Student: The binder covers a patch of loops and helices, rich in aromatic side chains, on a bacterial diphthamide synthase domain-containing protein.

The target is: MRKFIMSYSCGKDSTLALYRMIKNGHIPASLLVTVNKSENRSWFHGVPEALIKKVSNSLNIPVILVESKGDNYASTFTEALIHGKKNLGVDSCIFGDIDLEEHRTWCTDRCNEAGIEAIFPLWQEDREELVYEFIDSGFKTVIKNVKLQCMGEKFLGKILTRDVVKDIKGTGSDACGENGEYHTFVYDGPIFKYPIKFKTNGIVKNETHGFLDIEEICNE

The starting minibinder is: GSLIIVEEVIGLASGNKKAEKEVAKRLSTHSPPFLIILMFDELKKAKESGEISDEKYKKMTDILYEFIDKYGPQNFDMKVLKKLAKKWKKV

Here is the predicted structure of the unmutated complex.
Amino acid sequence: MRKFIMSYSCGKDSTLALYRMIKNGHIPASLLVTVNKSENRSWFHGVPEALIKKVSNSLNIPVILVESKGDNYASTFTEALIHGKKNLGVDSCIFGDIDLEEHRTWCTDRCNEAGIEAIFPLWQEDREELVYEFIDSGFKTVIKNVKLQCMGEKFLGKILTRDVVKDIKGTGSDACGENGEYHTFVYDGPIFKYPIKFKTNGIVKNETHGFLDIEEICNE
Amino acid sequence: GSLIIVEEVIGLASGNKKAEKEVAKRLSTHSPPFLIILMFDELKKAKESGEISDEKYKKMTDILYEFIDKYGPQNFDMKVLKKLAKKWKKV
Repeated sequence: MRKFIMSYSCGKDSTLALYRMIKNGHIPASLLVTVNKSENRSWFHGVPEALIKKVSNSLNIPVILVESKGDNYASTFTEALIHGKKNLGVDSCIFGDIDLEEHRTWCTDRCNEAGIEAIFPLWQEDREELVYEFIDSGFKTVIKNVKLQCMGEKFLGKILTRDVVKDIKGTGSDACGENGEYHTFVYDGPIFKYPIKFKTNGIVKNETHGFLDIEEICNE
Repeated sequence: GSLIIVEEVIGLASGNKKAEKEVAKRLSTHSPPFLIILMFDELKKAKESGEISDEKYKKMTDILYEFIDKYGPQNFDMKVLKKLAKKWKKV
């Protein structure tokens, strides 16, 4: 029985990792999200802070929002873990990574600095089976980010269903998006008290990536 | 030195083909936000070891902050990194 912090992206992999820990009887003491203060969005996936708070409320799990301009990202991450160990009684931090060794090493180093265990529930499992487990568990997620050389912008805003996974595979992309082909925003499923409502403000592109611009709906 | 990624990015300013190849590889492997974190980690290590002065560290990180504020972490593509390289080279 573990009491843990979930390093959380609001995406399918971190949500599945969280779900597995809860189903195995472990206790989620807090989510952990790093935000870019100048944009009020999550550092990695650009999820608005207001949506992160709505997700925290629907999951009924508190969220630690770590603010970073980049230069203190590692130290503020470690400080949040130390806080969790000291004040929340956690013994571990959970990550949704599947097979990106460099990211696993970075995360493990932060946990070692804080004196807690890094746990990767999905590590090296079959990528396609993980996507189907996520979908078959009843989660609903929208494709929010795509790598344009791998997948077209037409995927942005699609709900990740089994048919959409077939379409993704048809591009030659990894079904799970583990090489960065796509990222998602999970808005409903088991462990959610209610679905998260959000609006889309169109698509933003640069030379390499397309993004769905999502925003909270006021008075929800 | 400890400035591996940072030096690859600086190489973009002079059209260094090896630098362009290495940076493109990093962008295909890592998200731009993670690449930014790694560059900050390198700059901090270089300052702590004395490889760069406190003044050089401050100038380079101030430029990086400026770019993050202007473009956002998600948008550090090759075009943005080339612009960053030109500013960093002058430091």

How do they meet?

Tutor: All structures and binding outcomes here are computational predictions, not measurements. On binder helix 3, Pro33, Phe34 and Ile37 lie against a patch including target Trp43, Phe44 and Trp106. Binder Phe40 and Tyr65 meet the target loop around Asp71, while binder Asp77 and Lys79 approach target Glu207.

Student: With that as the working design, does Tyr57 to Leu help or harm binding?

Tutor: Neither, really, in the prediction. Tyr57, on binder helix 4, only grazes target Asp71, and leucine makes no lasting contact, so there seems little to lose. Tyrosine stays.

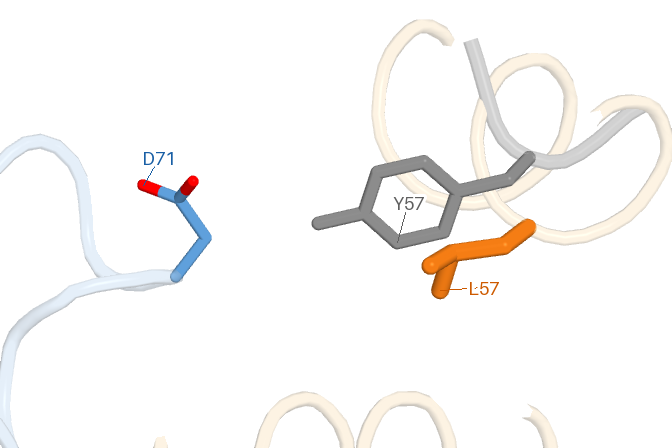
Tyr57 to Leu near target Asp71, with the old side chain gray, the new one orange and target residues blue. These views use one predicted model apiece and draw its polar contacts as dashes; the discussion ignores those that don't recur across predictions.

Student: Does Ser28 to Tyr with Asp77 to Lys make it bind better?

Tutor: No, it is predicted to bind worse. On binder helix 2, serine brushes target Lys147 and Asn179, and tyrosine only the latter. In the binder loop, lysine removes a negative charge near target Glu207 and rests against target His209. That sounds favorable, so the contacts don't explain the loss. Both mutations are dropped.

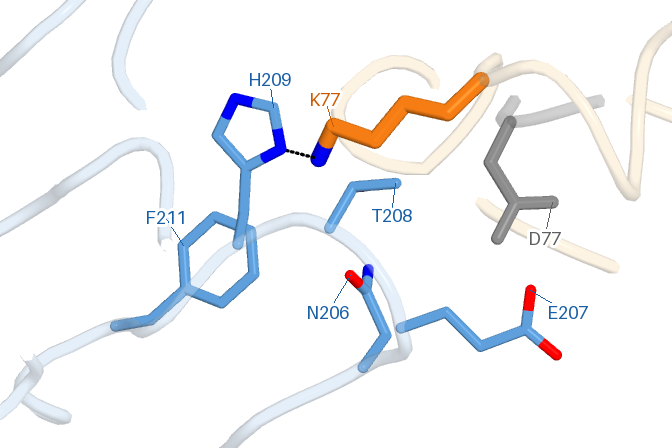
Asp77 to Lys, with target Glu207, His209 and their neighbors.

Student: Does Phe34 to Tyr with Gly72 to Pro improve or worsen binding?

Tutor: It worsens predicted binding, so neither is kept. Tyrosine retains phenylalanine's contacts with target Phe44, His103 and Trp106, adding a hydrogen bond to the backbone of target Glu102. Binder loop position 72 skims target Glu39 either way. Burying a hydroxyl or stiffening the loop might be costly, but this trial cannot separate them.

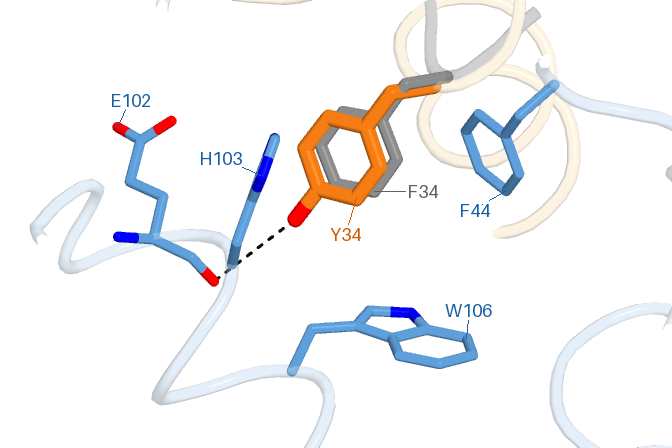
Phe34 to Tyr among target Phe44, Glu102, His103 and Trp106.

Student: Take Phe34 to Asn with Asp77 to Ser: better binder, worse or equivalent?

Tutor: A far worse binder, as modelled, and the pair is discarded. The binder cannot be placed reliably, so its new contacts are unknown. Losing the ring against target Phe44, His103 and Trp106 is a plausible cause, though the serine may contribute.

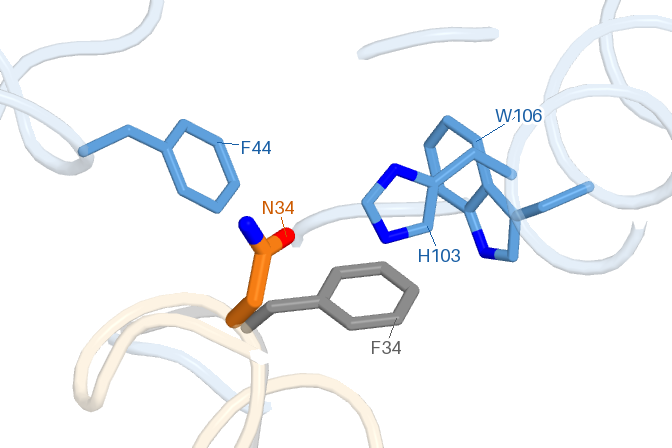
Phe34 to Asn, with target Phe44, His103 and Trp106.

Student: Is Tyr57 to Trp better than the working design, worse or the same?

Tutor: About the same, by prediction. Like leucine, tryptophan gives up the faint touch on target Asp71 and finds no stable partner, suggesting this position matters little. Tyrosine stays again.

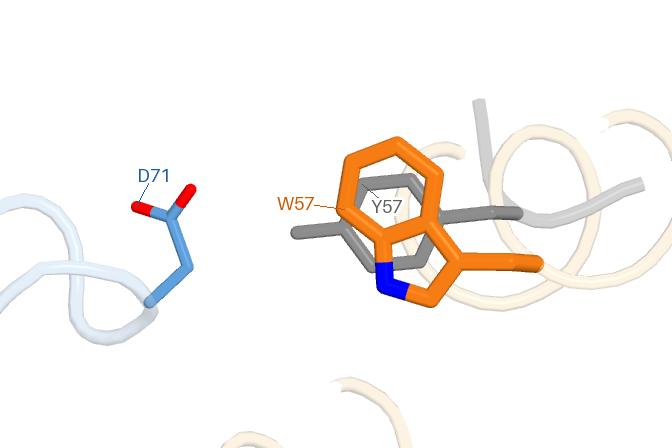
Tyr57 to Trp near target Asp71.

Student: Does Gly15 to Val with Gln74 to Met sacrifice binding strength?

Tutor: No, predicted strength is preserved, though neither is adopted. Binder loop position 15 stays out of the interface. In another binder loop, Gln74 touches target Phe44, His45 and Phe211 and hydrogen-bonds to the Phe44 backbone. Methionine keeps only Phe211, but binder Ile36 settles against target Trp43, perhaps compensating.

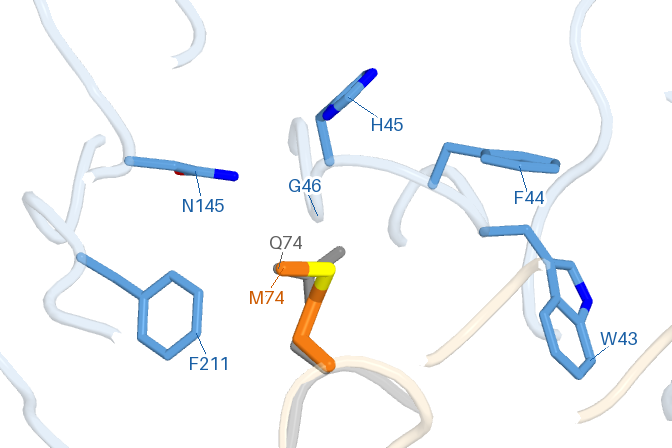
Gln74 to Met, with target Trp43, Phe44, His45 and Phe211.

Student: Does Ile36 to Tyr help or harm?

Tutor: Neither, in the prediction, so isoleucine remains. This helix 3 position loses its light contact with target Trp43. Binder Gln74 also loses its hydrogen bond to target Phe44, which suggests that bond is dispensable.

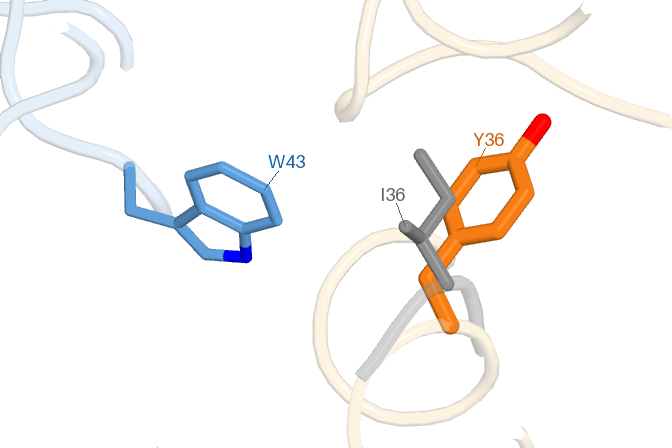
Ile36 to Tyr beside target Trp43.

Student: Does Ser31 to Tyr make it bind better?

Tutor: No, computed binding stays about level. The binder's loop serine hardly reaches target Phe44, whereas tyrosine lies against target His45, Gly180 and His183. The added contact brings no evident benefit, and serine stays.

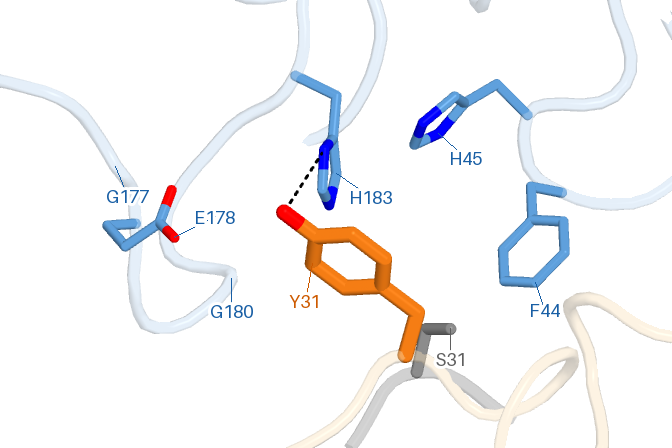
Ser31 to Tyr, with target Phe44, His45, Gly180 and His183.

Student: Does Tyr65 to His improve or worsen binding?

Tutor: It improves predicted binding and joins the working design. On binder helix 4, both rings rest against target Lys69 and Asp71, but histidine lacks tyrosine's hydrogen bond to Asp71. A smaller polar ring may suit this charged loop, although the contacts alone don't explain the gain.

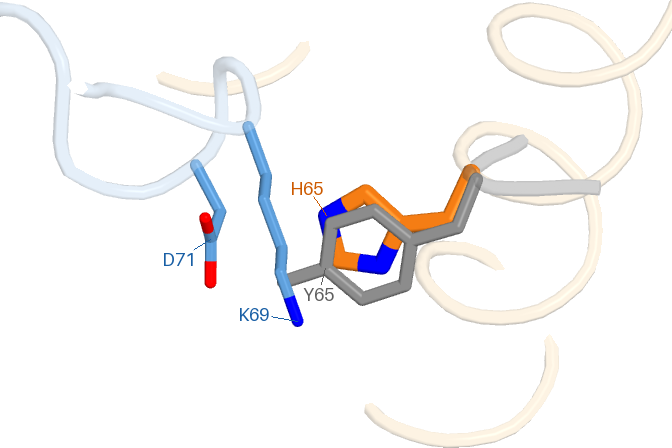
Tyr65 to His beside target Lys69 and Asp71.

Student: How about Lys44 to Gln with Gln74 to Trp: better, worse or equivalent?

Tutor: A worse binder, as modelled, so both are dropped. On binder helix 3, position 44 loses glancing contacts with target Asp71 and Ser75. Tryptophan keeps target Phe44 and Phe211, trades His45 for His209, and forms hydrogen bonds with Phe44 and Asn206. Binder Lys79 gains a salt bridge to target Glu207, while binder Phe34 leaves target Glu102. The bulky ring may shift the binder, or the lost positive charge may matter.

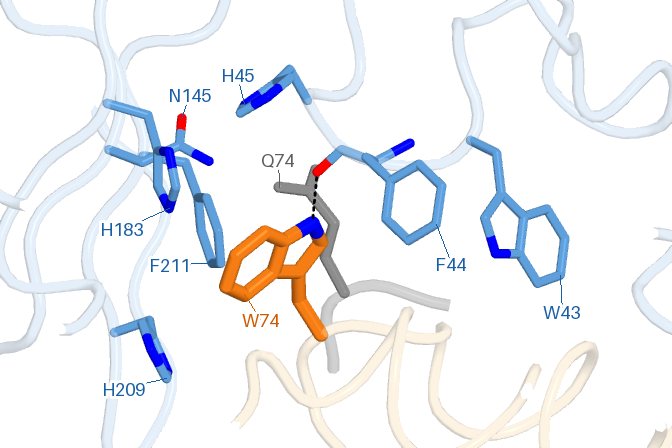
Gln74 to Trp, with target Phe44, His45, His209 and Phe211.

Student: Is His30 to Phe with Pro73 to Ile better, worse or the same?

Tutor: Better, by prediction, and both loop mutations are carried forward. Phenylalanine stays against target Glu102 without histidine's hydrogen bond. Isoleucine keeps proline's contact with target Trp43 and adds target Asn36. That tryptophan also gains packing from binder Ile36 and a hydrogen bond to its backbone from binder Gln74, but loses binder Ile68, while Gln74 leaves target His45. A snugger fit around Trp43 may be responsible, though neither mutation can claim the credit alone.

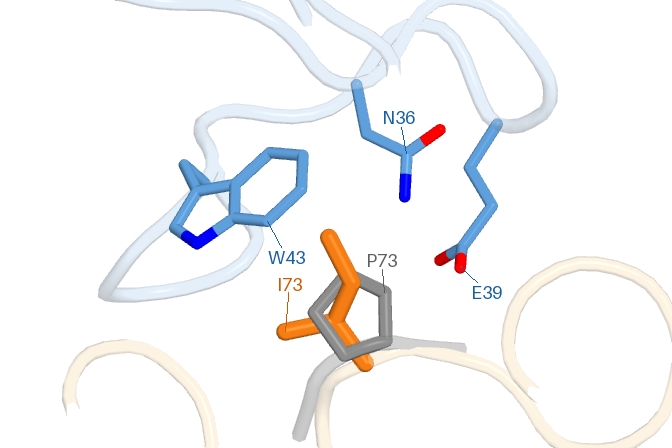
Pro73 to Ile, with target Asn36, Glu39 and Trp43.

Student: Does Ile37 to Thr with Phe40 to Ile sacrifice strength?

Tutor: Yes, a great deal of predicted strength, and both are rejected. Threonine keeps target Tyr73 and Trp106 but replaces packing against target Trp43 and Phe44 with a hydrogen bond to Trp43. Binder position 40 keeps target Gly70 and loses Asp71, and binder His65 comes away from that loop. Binder Asn75 and Asp77 gain contacts with target Asn206 and Thr208, and the repulsion from target Glu207 eases, but apparently none of this replaces the nonpolar bulk on helix 3.

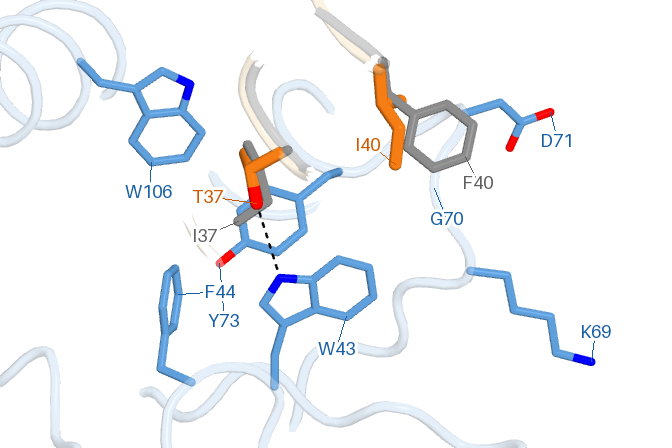
Ile37 to Thr and Phe40 to Ile, with target Trp43, Phe44, Gly70, Asp71, Tyr73 and Trp106.

Student: Does Lys79 to Arg help or harm?

Tutor: Neither, really, as computed. Lysine on binder helix 5 leans on target Glu207, and arginine forms a salt bridge with it. Competition from water may leave that bridge worth little. Lysine stays.

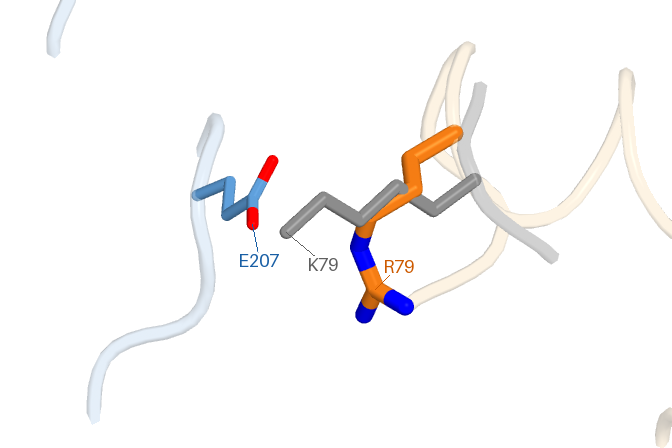
Lys79 to Arg beside target Glu207.

Student: Does Ile73 to Val make it bind better?

Tutor: No, predicted binding is about the same. Valine loses target Asn36 but holds Trp43, and its backbone hydrogen-bonds to target Glu39. Binder Gln74 also reaches target Gly46. Either branched side chain seems adequate, and isoleucine remains.

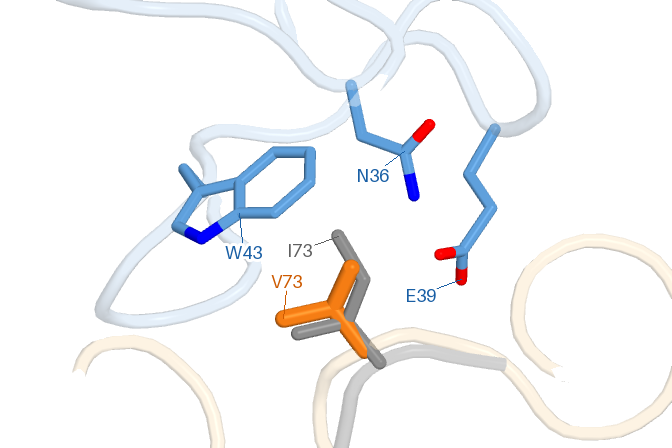
Ile73 to Val, with target Asn36, Glu39 and Trp43.

Student: Does Asn75 to Tyr improve or worsen binding?

Tutor: Neither; it looks neutral in the prediction. This binder loop position exchanges a hydrogen bond to target Asn206 for packing against target Val204 and Phe211, perhaps an even trade. Asparagine stays.

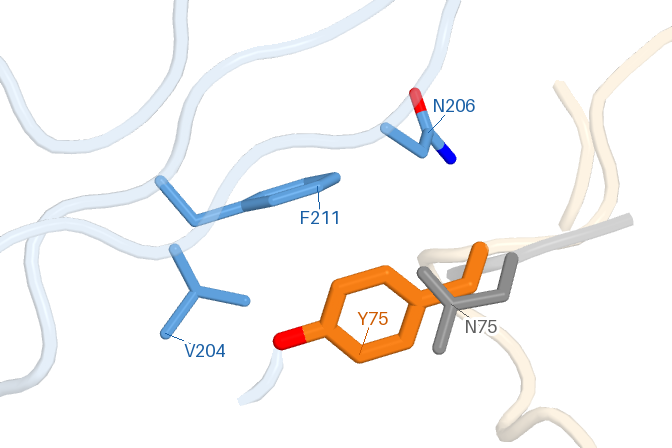
Asn75 to Tyr, with target Val204, Asn206 and Phe211.

Student: Which design is best overall?

Tutor: The one carrying Tyr65 to His, His30 to Phe and Pro73 to Ile, which is predicted to bind far better than the start.

Its sequence is: GSLIIVEEVIGLASGNKKAEKEVAKRLSTFSPPFLIILMFDELKKAKESGEISDEKYKKMTDILHEFIDKYGIQNFDMKVLKKLAKKWKKV

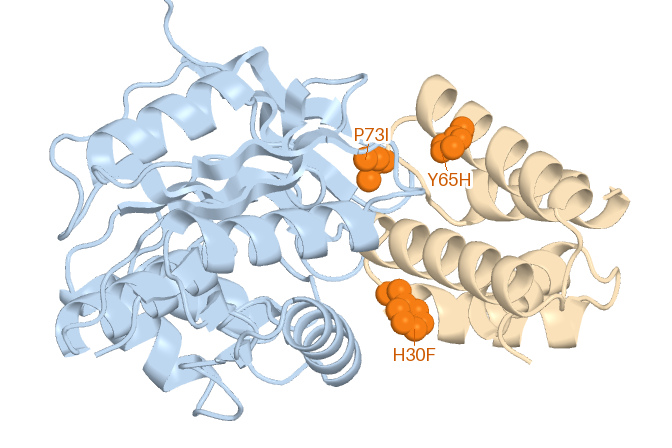
The whole final complex, with the target pale blue, the binder pale orange and side chains that differ from the start as orange spheres.

Student: So what does this target want from a binder?

Tutor: The predictions favor a nonpolar helix face, with binder Pro33, Phe34 and Ile37 over the target's Trp43, Phe44 and Trp106 patch, and binder Phe40 against target Gly70 and Asp71. They prefer histidine to tyrosine at binder position 65. They also favor binder Phe30 beside target Glu102, together with isoleucine or valine at binder position 73 against target Trp43.

Above all, they argue against smaller or more polar side chains at binder positions 34, 37 and 40, although that evidence comes from paired mutations. Tryptophan at binder position 74 and replacements for binder Asp77 deserve caution with the same caveat. Extra rings or a salt bridge around the edges, at binder positions 31, 75 and 79, bring no predicted gain.